The binder covers a patch of the target where the start of a helix meets neighboring loops and a strand, a surface that mixes nonpolar, polar and charged side chains. The target is a TlpA family protein disulfide reductase from Bacteroidota, and the binder is a helical minibinder of 75 residues. All the structures and binding outcomes described here come from computation, and none has been measured.

Target sequence: MKKILLTAALIFTALFLSAQEKDNGNIVKTGDMVPDFKVKMFDGKETDIKALKGKVVLINFWATWCPSCIQELAVVQKEIIDRFAGKEFVFLPVSREDAYEKIAAFRKARGHNFPMGMDTDRSVYSKFAKISIPRNYVVDKTGKIVHMDIGYTPAQFKEMIEVIEKLLK

Starting binder: MDAVERLIVEAAEEQYQRLKADPETEIDEAQKQFYEGFMARVDAQPELKPKISLRHFALLEQAFDQVMARVAADQ

This is the structural model for those sequences.
Amino acid sequence: MKKILLTAALIFTALFLSAQEKDNGNIVKTGDMVPDFKVKMFDGKETDIKALKGKVVLINFWATWCPSCIQELAVVQKEIIDRFAGKEFVFLPVSREDAYEKIAAFRKARGHNFPMGMDTDRSVYSKFAKISIPRNYVVDKTGKIVHMDIGYTPAQFKEMIEVIEKLLK
Amino acid sequence: MDAVERLIVEAAEEQYQRLKADPETEIDEAQKQFYEGFMARVDAQPELKPKISLRHFALLEQAFDQVMARVAADQ
Repeated sequence: MKKILLTAALIFTALFLSAQEKDNGNIVKTGDMVPDFKVKMFDGKETDIKALKGKVVLINFWATWCPSCIQELAVVQKEIIDRFAGKEFVFLPVSREDAYEKIAAFRKARGHNFPMGMDTDRSVYSKFAKISIPRNYVVDKTGKIVHMDIGYTPAQFKEMIEVIEKLLK
Repeated sequence: MDAVERLIVEAAEEQYQRLKADPETEIDEAQKQFYEGFMARVDAQPELKPKISLRHFALLEQAFDQVMARVAADQ
């Protein structure tokens, strides 16, 4: 019972500390051209971001150990893949720091079949941000970042979908 | 306090103690350790998985911020 009281005090204390300004870890901002990168894909191929110009790209940084990332990925098939099928659109999820074997086990357990970038050494992620996942970047057909999110909520995800829809009209 | 909230609390306390013992841990590694601790507790009690809600994910993120704030205050 003493542990519960101490933890309740910790939760209350964090509410006060959340009023302090925090570095959100952004390196890029909306309006920037997407950083140049190539990423090795789970199927053994390579994706070059420059080759995706002319399409809207959703770049999603995540990890197998990130609970809110896992929650977000659970809706991707319906809300991203199926929704934008046949459009000039690319979904590019990139696992930060996971080894191939962890990514493979995760995909098998969840039945995921969509593309997957592997940023095992964190070098791609580090061009965009210093800390925090999940992160979403919507890149327009010219290669400009037009929308960015940190974390996952259904409301943020819906707003991101609306941005993508407008870009694809 | 529901059972999922108790797992969050336990993972947070474990991570706070880990960081006190090794205060040079980078923030990303600390976050990974915390989330892994929570996920391990969920895996050990799989009957709780259907009870995890959006509110629990928000609390999990807040709990990590609290752990980091506590460690910083201990300097």

The starting design has no reliably predicted position on the target. The first mutant combines R6K in the binder's first helix with Q66E and M68L in its fourth, so none of the old residues has a known partner. In silico it performs about as well as the start, which remains the best design so far. None of the new side chains keeps a steady contact with the target, which may explain the indifference.

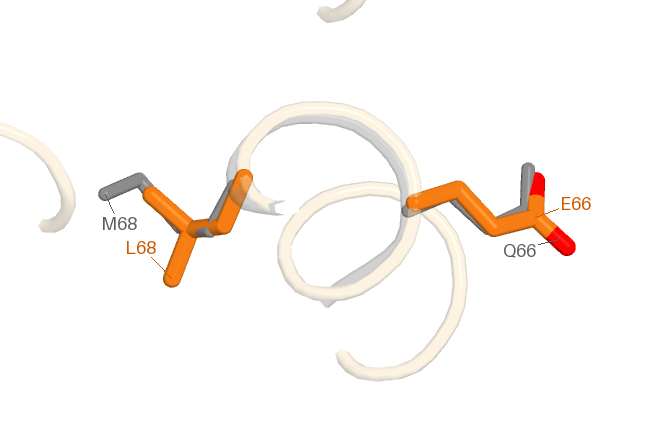
Q66E and M68L, with the old binder overlaid on the new pose, old side chains in gray and new in orange; target residues, blue in these close-ups, are too distant to appear. Only one of the repeated predictions is pictured each time, with dashes for its possible hydrogen bonds; the description keeps to bonds found in a majority of the models.

E61A shortens an acidic side chain in the fourth helix, again with no known contacts, to a methyl group. The modelled interaction gets much stronger, and this becomes the best design so far. The binder now has a defined pose, with its Ala61 just brushing target Pro67, Ser68 and Gln71. Such light contact suggests that the gain comes from removing a glutamate too long or too charged to fit there.

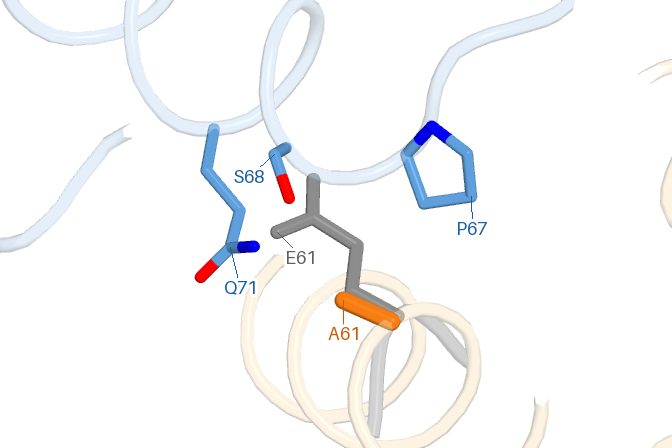
E61A near target Pro67, Ser68 and Gln71, with the old binder overlaid on the new pose.

Building on E61A, the next mutant carries K32V, L54N and A61L. In the binder, Lys32 of the second helix lies against target Trp65, Leu54 of the fourth rests on target Ala74, and Ala61 grazes the same target helix. The mutant underperforms badly in silico and has no dependable pose. Lost packing at 32 or 54 and crowding at 61 are all plausible, but cannot be separated.

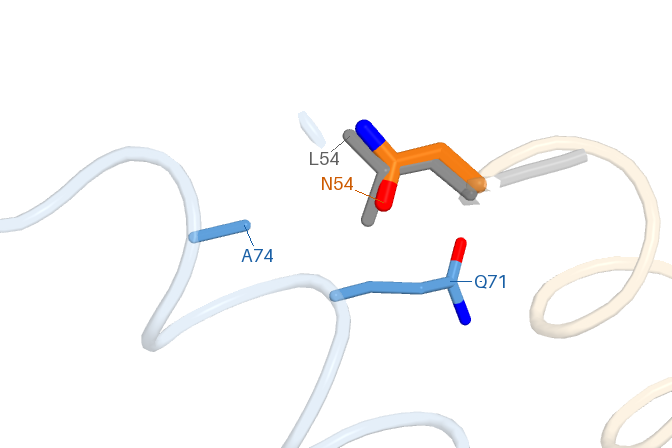
L54N beside target Gln71 and Ala74, with the mutant overlaid on the earlier pose.

A58N puts an amide on the fourth helix where alanine only skims target Gln71. The modelled interaction gets weaker. The asparagine packs against Gln71 without forming a hydrogen bond, so it may be partly shielded from water with nothing in return. More contact is not necessarily better contact.

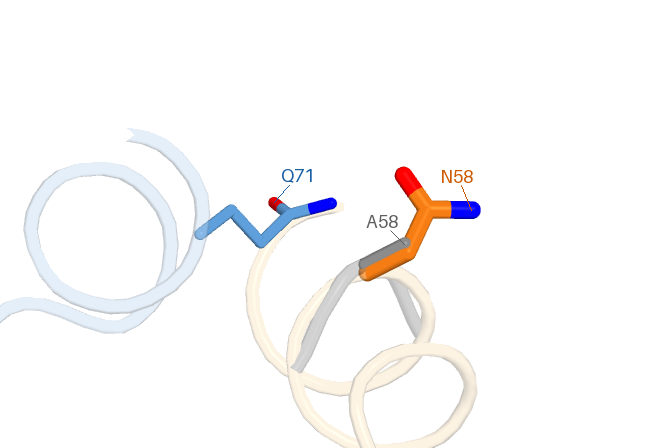
A58N next to target Gln71.

Binder Gln31, in the second helix, leans on target Trp65 and Pro67, and Q31Y gives it an aromatic ring. The predicted interaction is essentially unchanged, so the mutation is not kept. Tyrosine retains both partners, reaches target Cys66 and hydrogen-bonds to target Ser68, including its backbone. The contacts do not explain why this brings no gain.

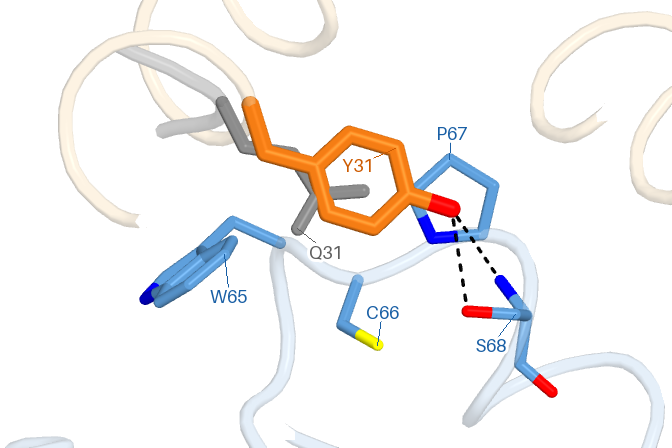
Q31Y with target Trp65, Cys66, Pro67 and Ser68.

K32A, L54V and L60F alter binder residues that pack against target Trp65, Ala74 and Pro67, respectively. Together they underperform by a wide margin in silico, and no reliable pose remains. The shorter side chains may fall short of their partners, or the phenylalanine may be too bulky.

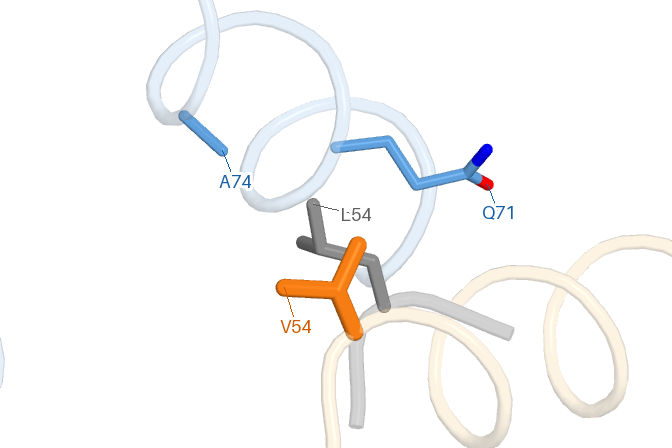
L54V near target Gln71 and Ala74.

Binder Asp28, in the second helix, packs on target Trp65, forms a salt bridge with target Arg96 and hydrogen-bonds to the backbone of target Ser132. D28A replaces it, alongside Q31I at the contact with target Trp65 and Pro67, and A61K at the spot facing target Ser68. The modelled interaction gets much weaker, and the binder sits differently. Its Ala28 grazes target Thr153 and Pro154, its Ile31 grazes target Gln71, and its Lys61 has no steady partner. Losing the aspartate's polar bonds is a likely cause, though the other mutations may contribute.

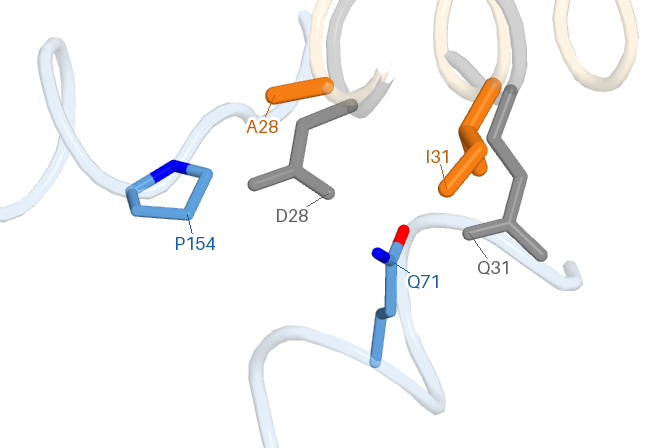
D28A and Q31I with target Gln71 and Pro154, the old binder overlaid on the new pose.

Q31D and K32R change two binder residues lying on target Trp65, while A61S adds a hydroxyl near target Pro67, Ser68 and Gln71. This mutant underperforms in silico. Both Asp31 and Arg32 still meet the tryptophan, but position 31 loses target Pro67. Binder Ser61 hydrogen-bonds to target Gln71 and the Ser68 backbone, and the backbone of binder Phe57 also bonds to Gln71. These bonds may not repay the lost packing and the cost of putting a charge beside nonpolar rings.

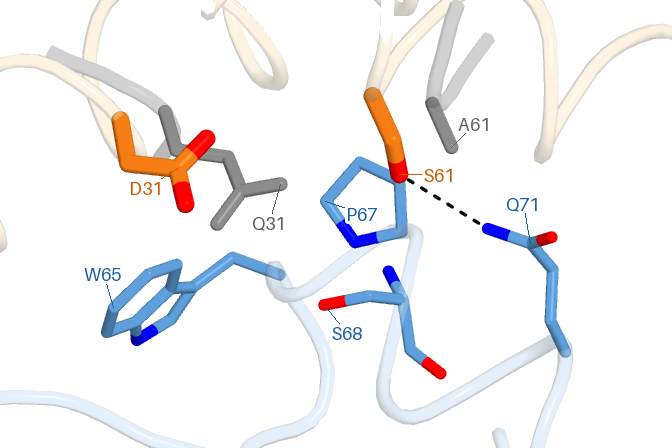
A61S and Q31D with target Trp65, Pro67, Ser68 and Gln71.

Next come E26L, in a binder loop that touches target Ile131, D28S at the salt bridge to target Arg96, and A58D beside target Gln71. The result is a much weaker modelled interaction in another pose. Binder Leu26 and Asp58 make no lasting contacts, and Ser28 only brushes target Thr153 and Pro154. A short, neutral serine probably cannot do the aspartate's job, but it is not the only suspect.

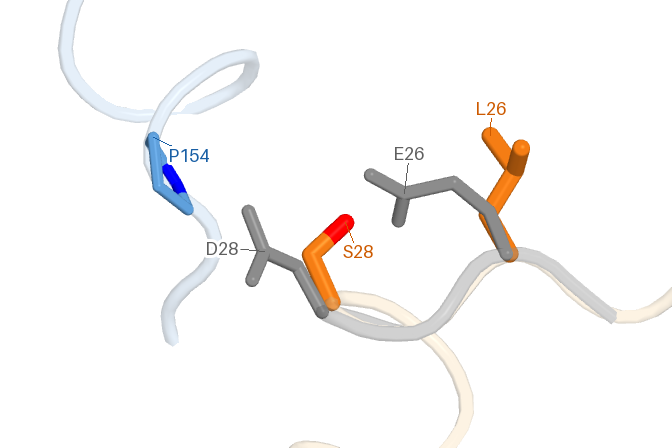
D28S and E26L with target Pro154, the old binder overlaid on the new pose.

D28K alone reverses the charge of the binder residue that holds target Arg96 and the Ser132 backbone. In silico it underperforms heavily. The binder shifts, leaving the lysine against target Pro154. Here the damage belongs to a single mutation: lysine would be repelled by the arginine and cannot accept a hydrogen bond as a carboxylate does. The neutral replacements would also forfeit the salt bridge, which fits their results.

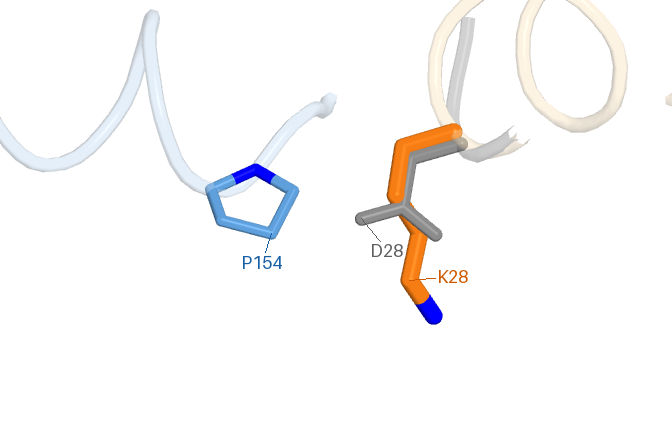
D28K by target Pro154, with the old binder overlaid on the new pose.

Another mutant joins D28S, at that same polar site, with Y35F and A58V. Binder Tyr35, in the second helix, packs across target Trp65, Pro67 and Ile70, while binder Ala58 lightly touches target Gln71. The modelled interaction gets far weaker, with no trustworthy pose. Since losing the aspartate could account for this, it says little about whether the tyrosine's hydroxyl matters.

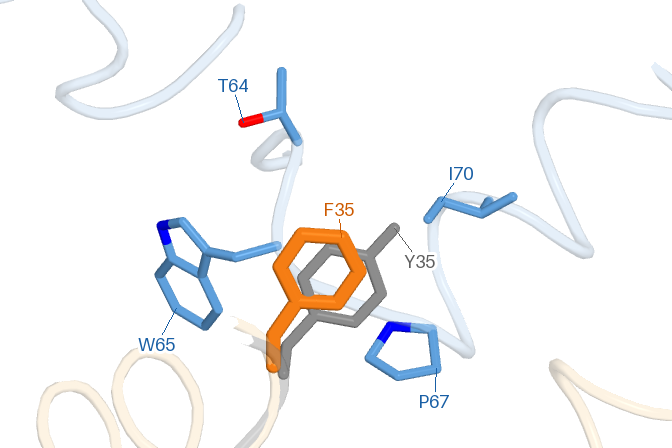
Y35F with target Thr64, Trp65, Pro67 and Ile70, the mutant overlaid on the earlier pose.

F57M exchanges a fourth-helix ring that rests on target Ile70 for a flexible nonpolar chain. In silico the mutant is level with the best design so far, which stays as it is. Methionine touches target Pro67, Ile70 and Gln71, while binder Gln31 loses its contact with Pro67. The changes may offset each other, and an aromatic ring seems unnecessary here.

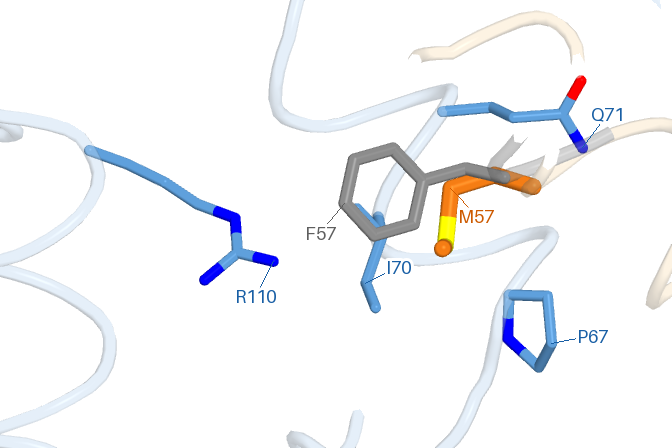
F57M with target Pro67, Ile70, Gln71 and Arg110.

D28F, E36K and F57A replace the partner of target Arg96, a second-helix glutamate that grazes target Lys102, and the ring on target Ile70. The modelled interaction weakens sharply, and the binder cannot be placed with confidence. A missing salt bridge, like charges brought together and a gap over Ile70 could each play a part.

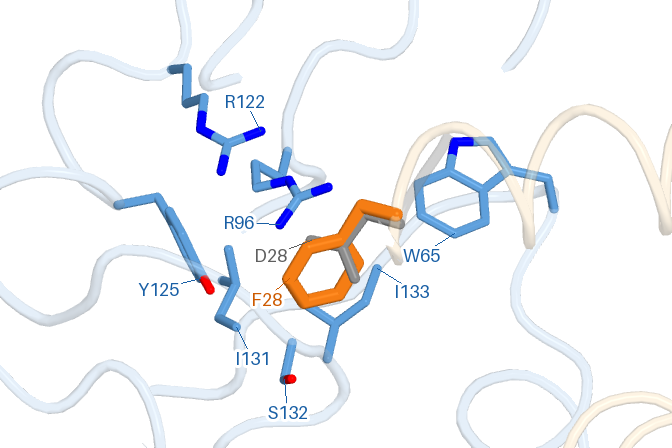
D28F among target residues including Trp65, Arg96, Ile131 and Ser132, the mutant overlaid on the earlier pose.

K32I swaps the lysine lying on target Trp65 for a branched hydrophobic residue. This single mutation greatly underperforms in silico and leaves no reliable pose. Lysine can lay its long chain along a tryptophan ring, and its positive charge can interact favorably with aromatic faces. Reach, charge or both may matter, since arginine kept this contact, albeit in a mutant predicted to be weaker, whereas the valine and alanine mutants also lost the pose.

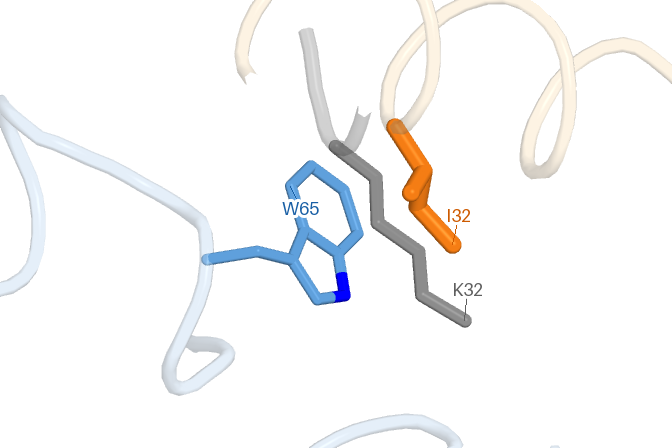
K32I beside target Trp65.

D28R, K32F and L54E change the binder's contacts with target Arg96, Trp65 and Ala74, respectively. Once more the modelled interaction gets much weaker, and the pose changes. Binder Arg28 brushes target Pro154, Phe32 packs on target Gly151, and Glu54 forms a salt bridge with target Arg110. That new ion pair apparently cannot make up for the original contacts.

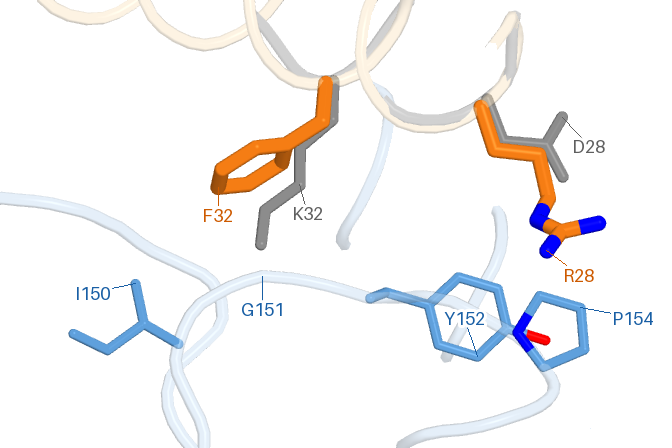
D28R and K32F with target Ile150, Gly151, Tyr152 and Pro154, the old binder overlaid on the new pose.

I27K, Q31L and S53K alter a second-helix residue that skims target Ile131, the glutamine on target Trp65 and Pro67, and a loop serine with no steady partner. This mutant outperforms the best design so far in silico and takes its place. Binder Leu31 keeps both ring contacts, Lys27 still only skims Ile131, and Lys53 has no lasting contact. Binder Leu54 also gains packing on target Gln71. Leucine may suit the nonpolar rings better than glutamine, but no mutant isolates it, and tyrosine there brought no gain, so the lysines may share the credit.

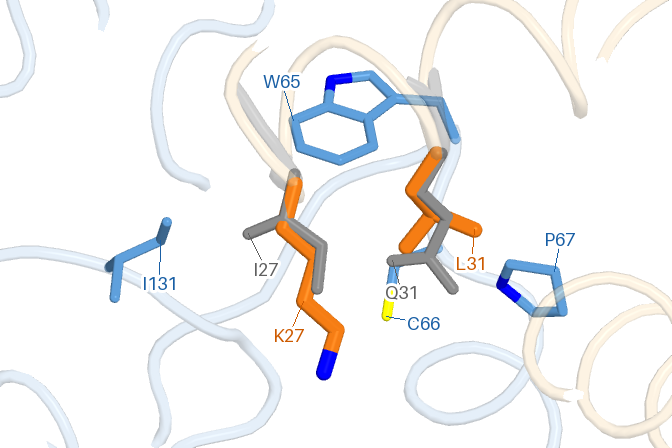
Q31L and I27K with target Trp65, Cys66, Pro67 and Ile131.

That mutant is the best design overall. It carries E61A, I27K, Q31L and S53K, has a confidently predicted interface and far outperforms the start in silico.

Final binder: MDAVERLIVEAAEEQYQRLKADPETEKDEALKQFYEGFMARVDAQPELKPKIKLRHFALLAQAFDQVMARVAADQ

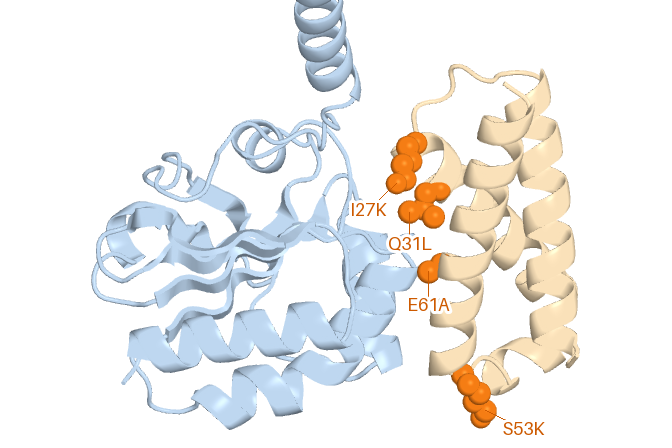
The final complex, with the target in pale blue, the binder in pale orange and side chains that differ from the start as orange spheres.

The predictions favor a binder that pairs a polar anchor with close packing around target Trp65 and Pro67. The anchor is an aspartate at binder position 28, bonded to target Arg96 and the Ser132 backbone, with binder Glu26 resting on target Ile131 nearby. On the second helix, the favored set is lysine at 32 against Trp65, leucine at 31 on Trp65 and Pro67, and tyrosine at 35 reaching those rings and target Ile70. The fourth helix supplies nonpolar side chains: leucine at 54 on target Gln71 and Ala74, phenylalanine or methionine at 57 on Ile70, and leucine at 60 on Pro67. Positions 35, 54 and 60 were never changed alone, so their preferences are less certain.

The predictions also favor small alanines at 58 and 61, where the binder passes close to target Gln71. They argue against glutamate at 61, asparagine at 58, isoleucine at 32 and giving up the negative charge at 28, and they offer no reward for extra hydrogen bonds alone.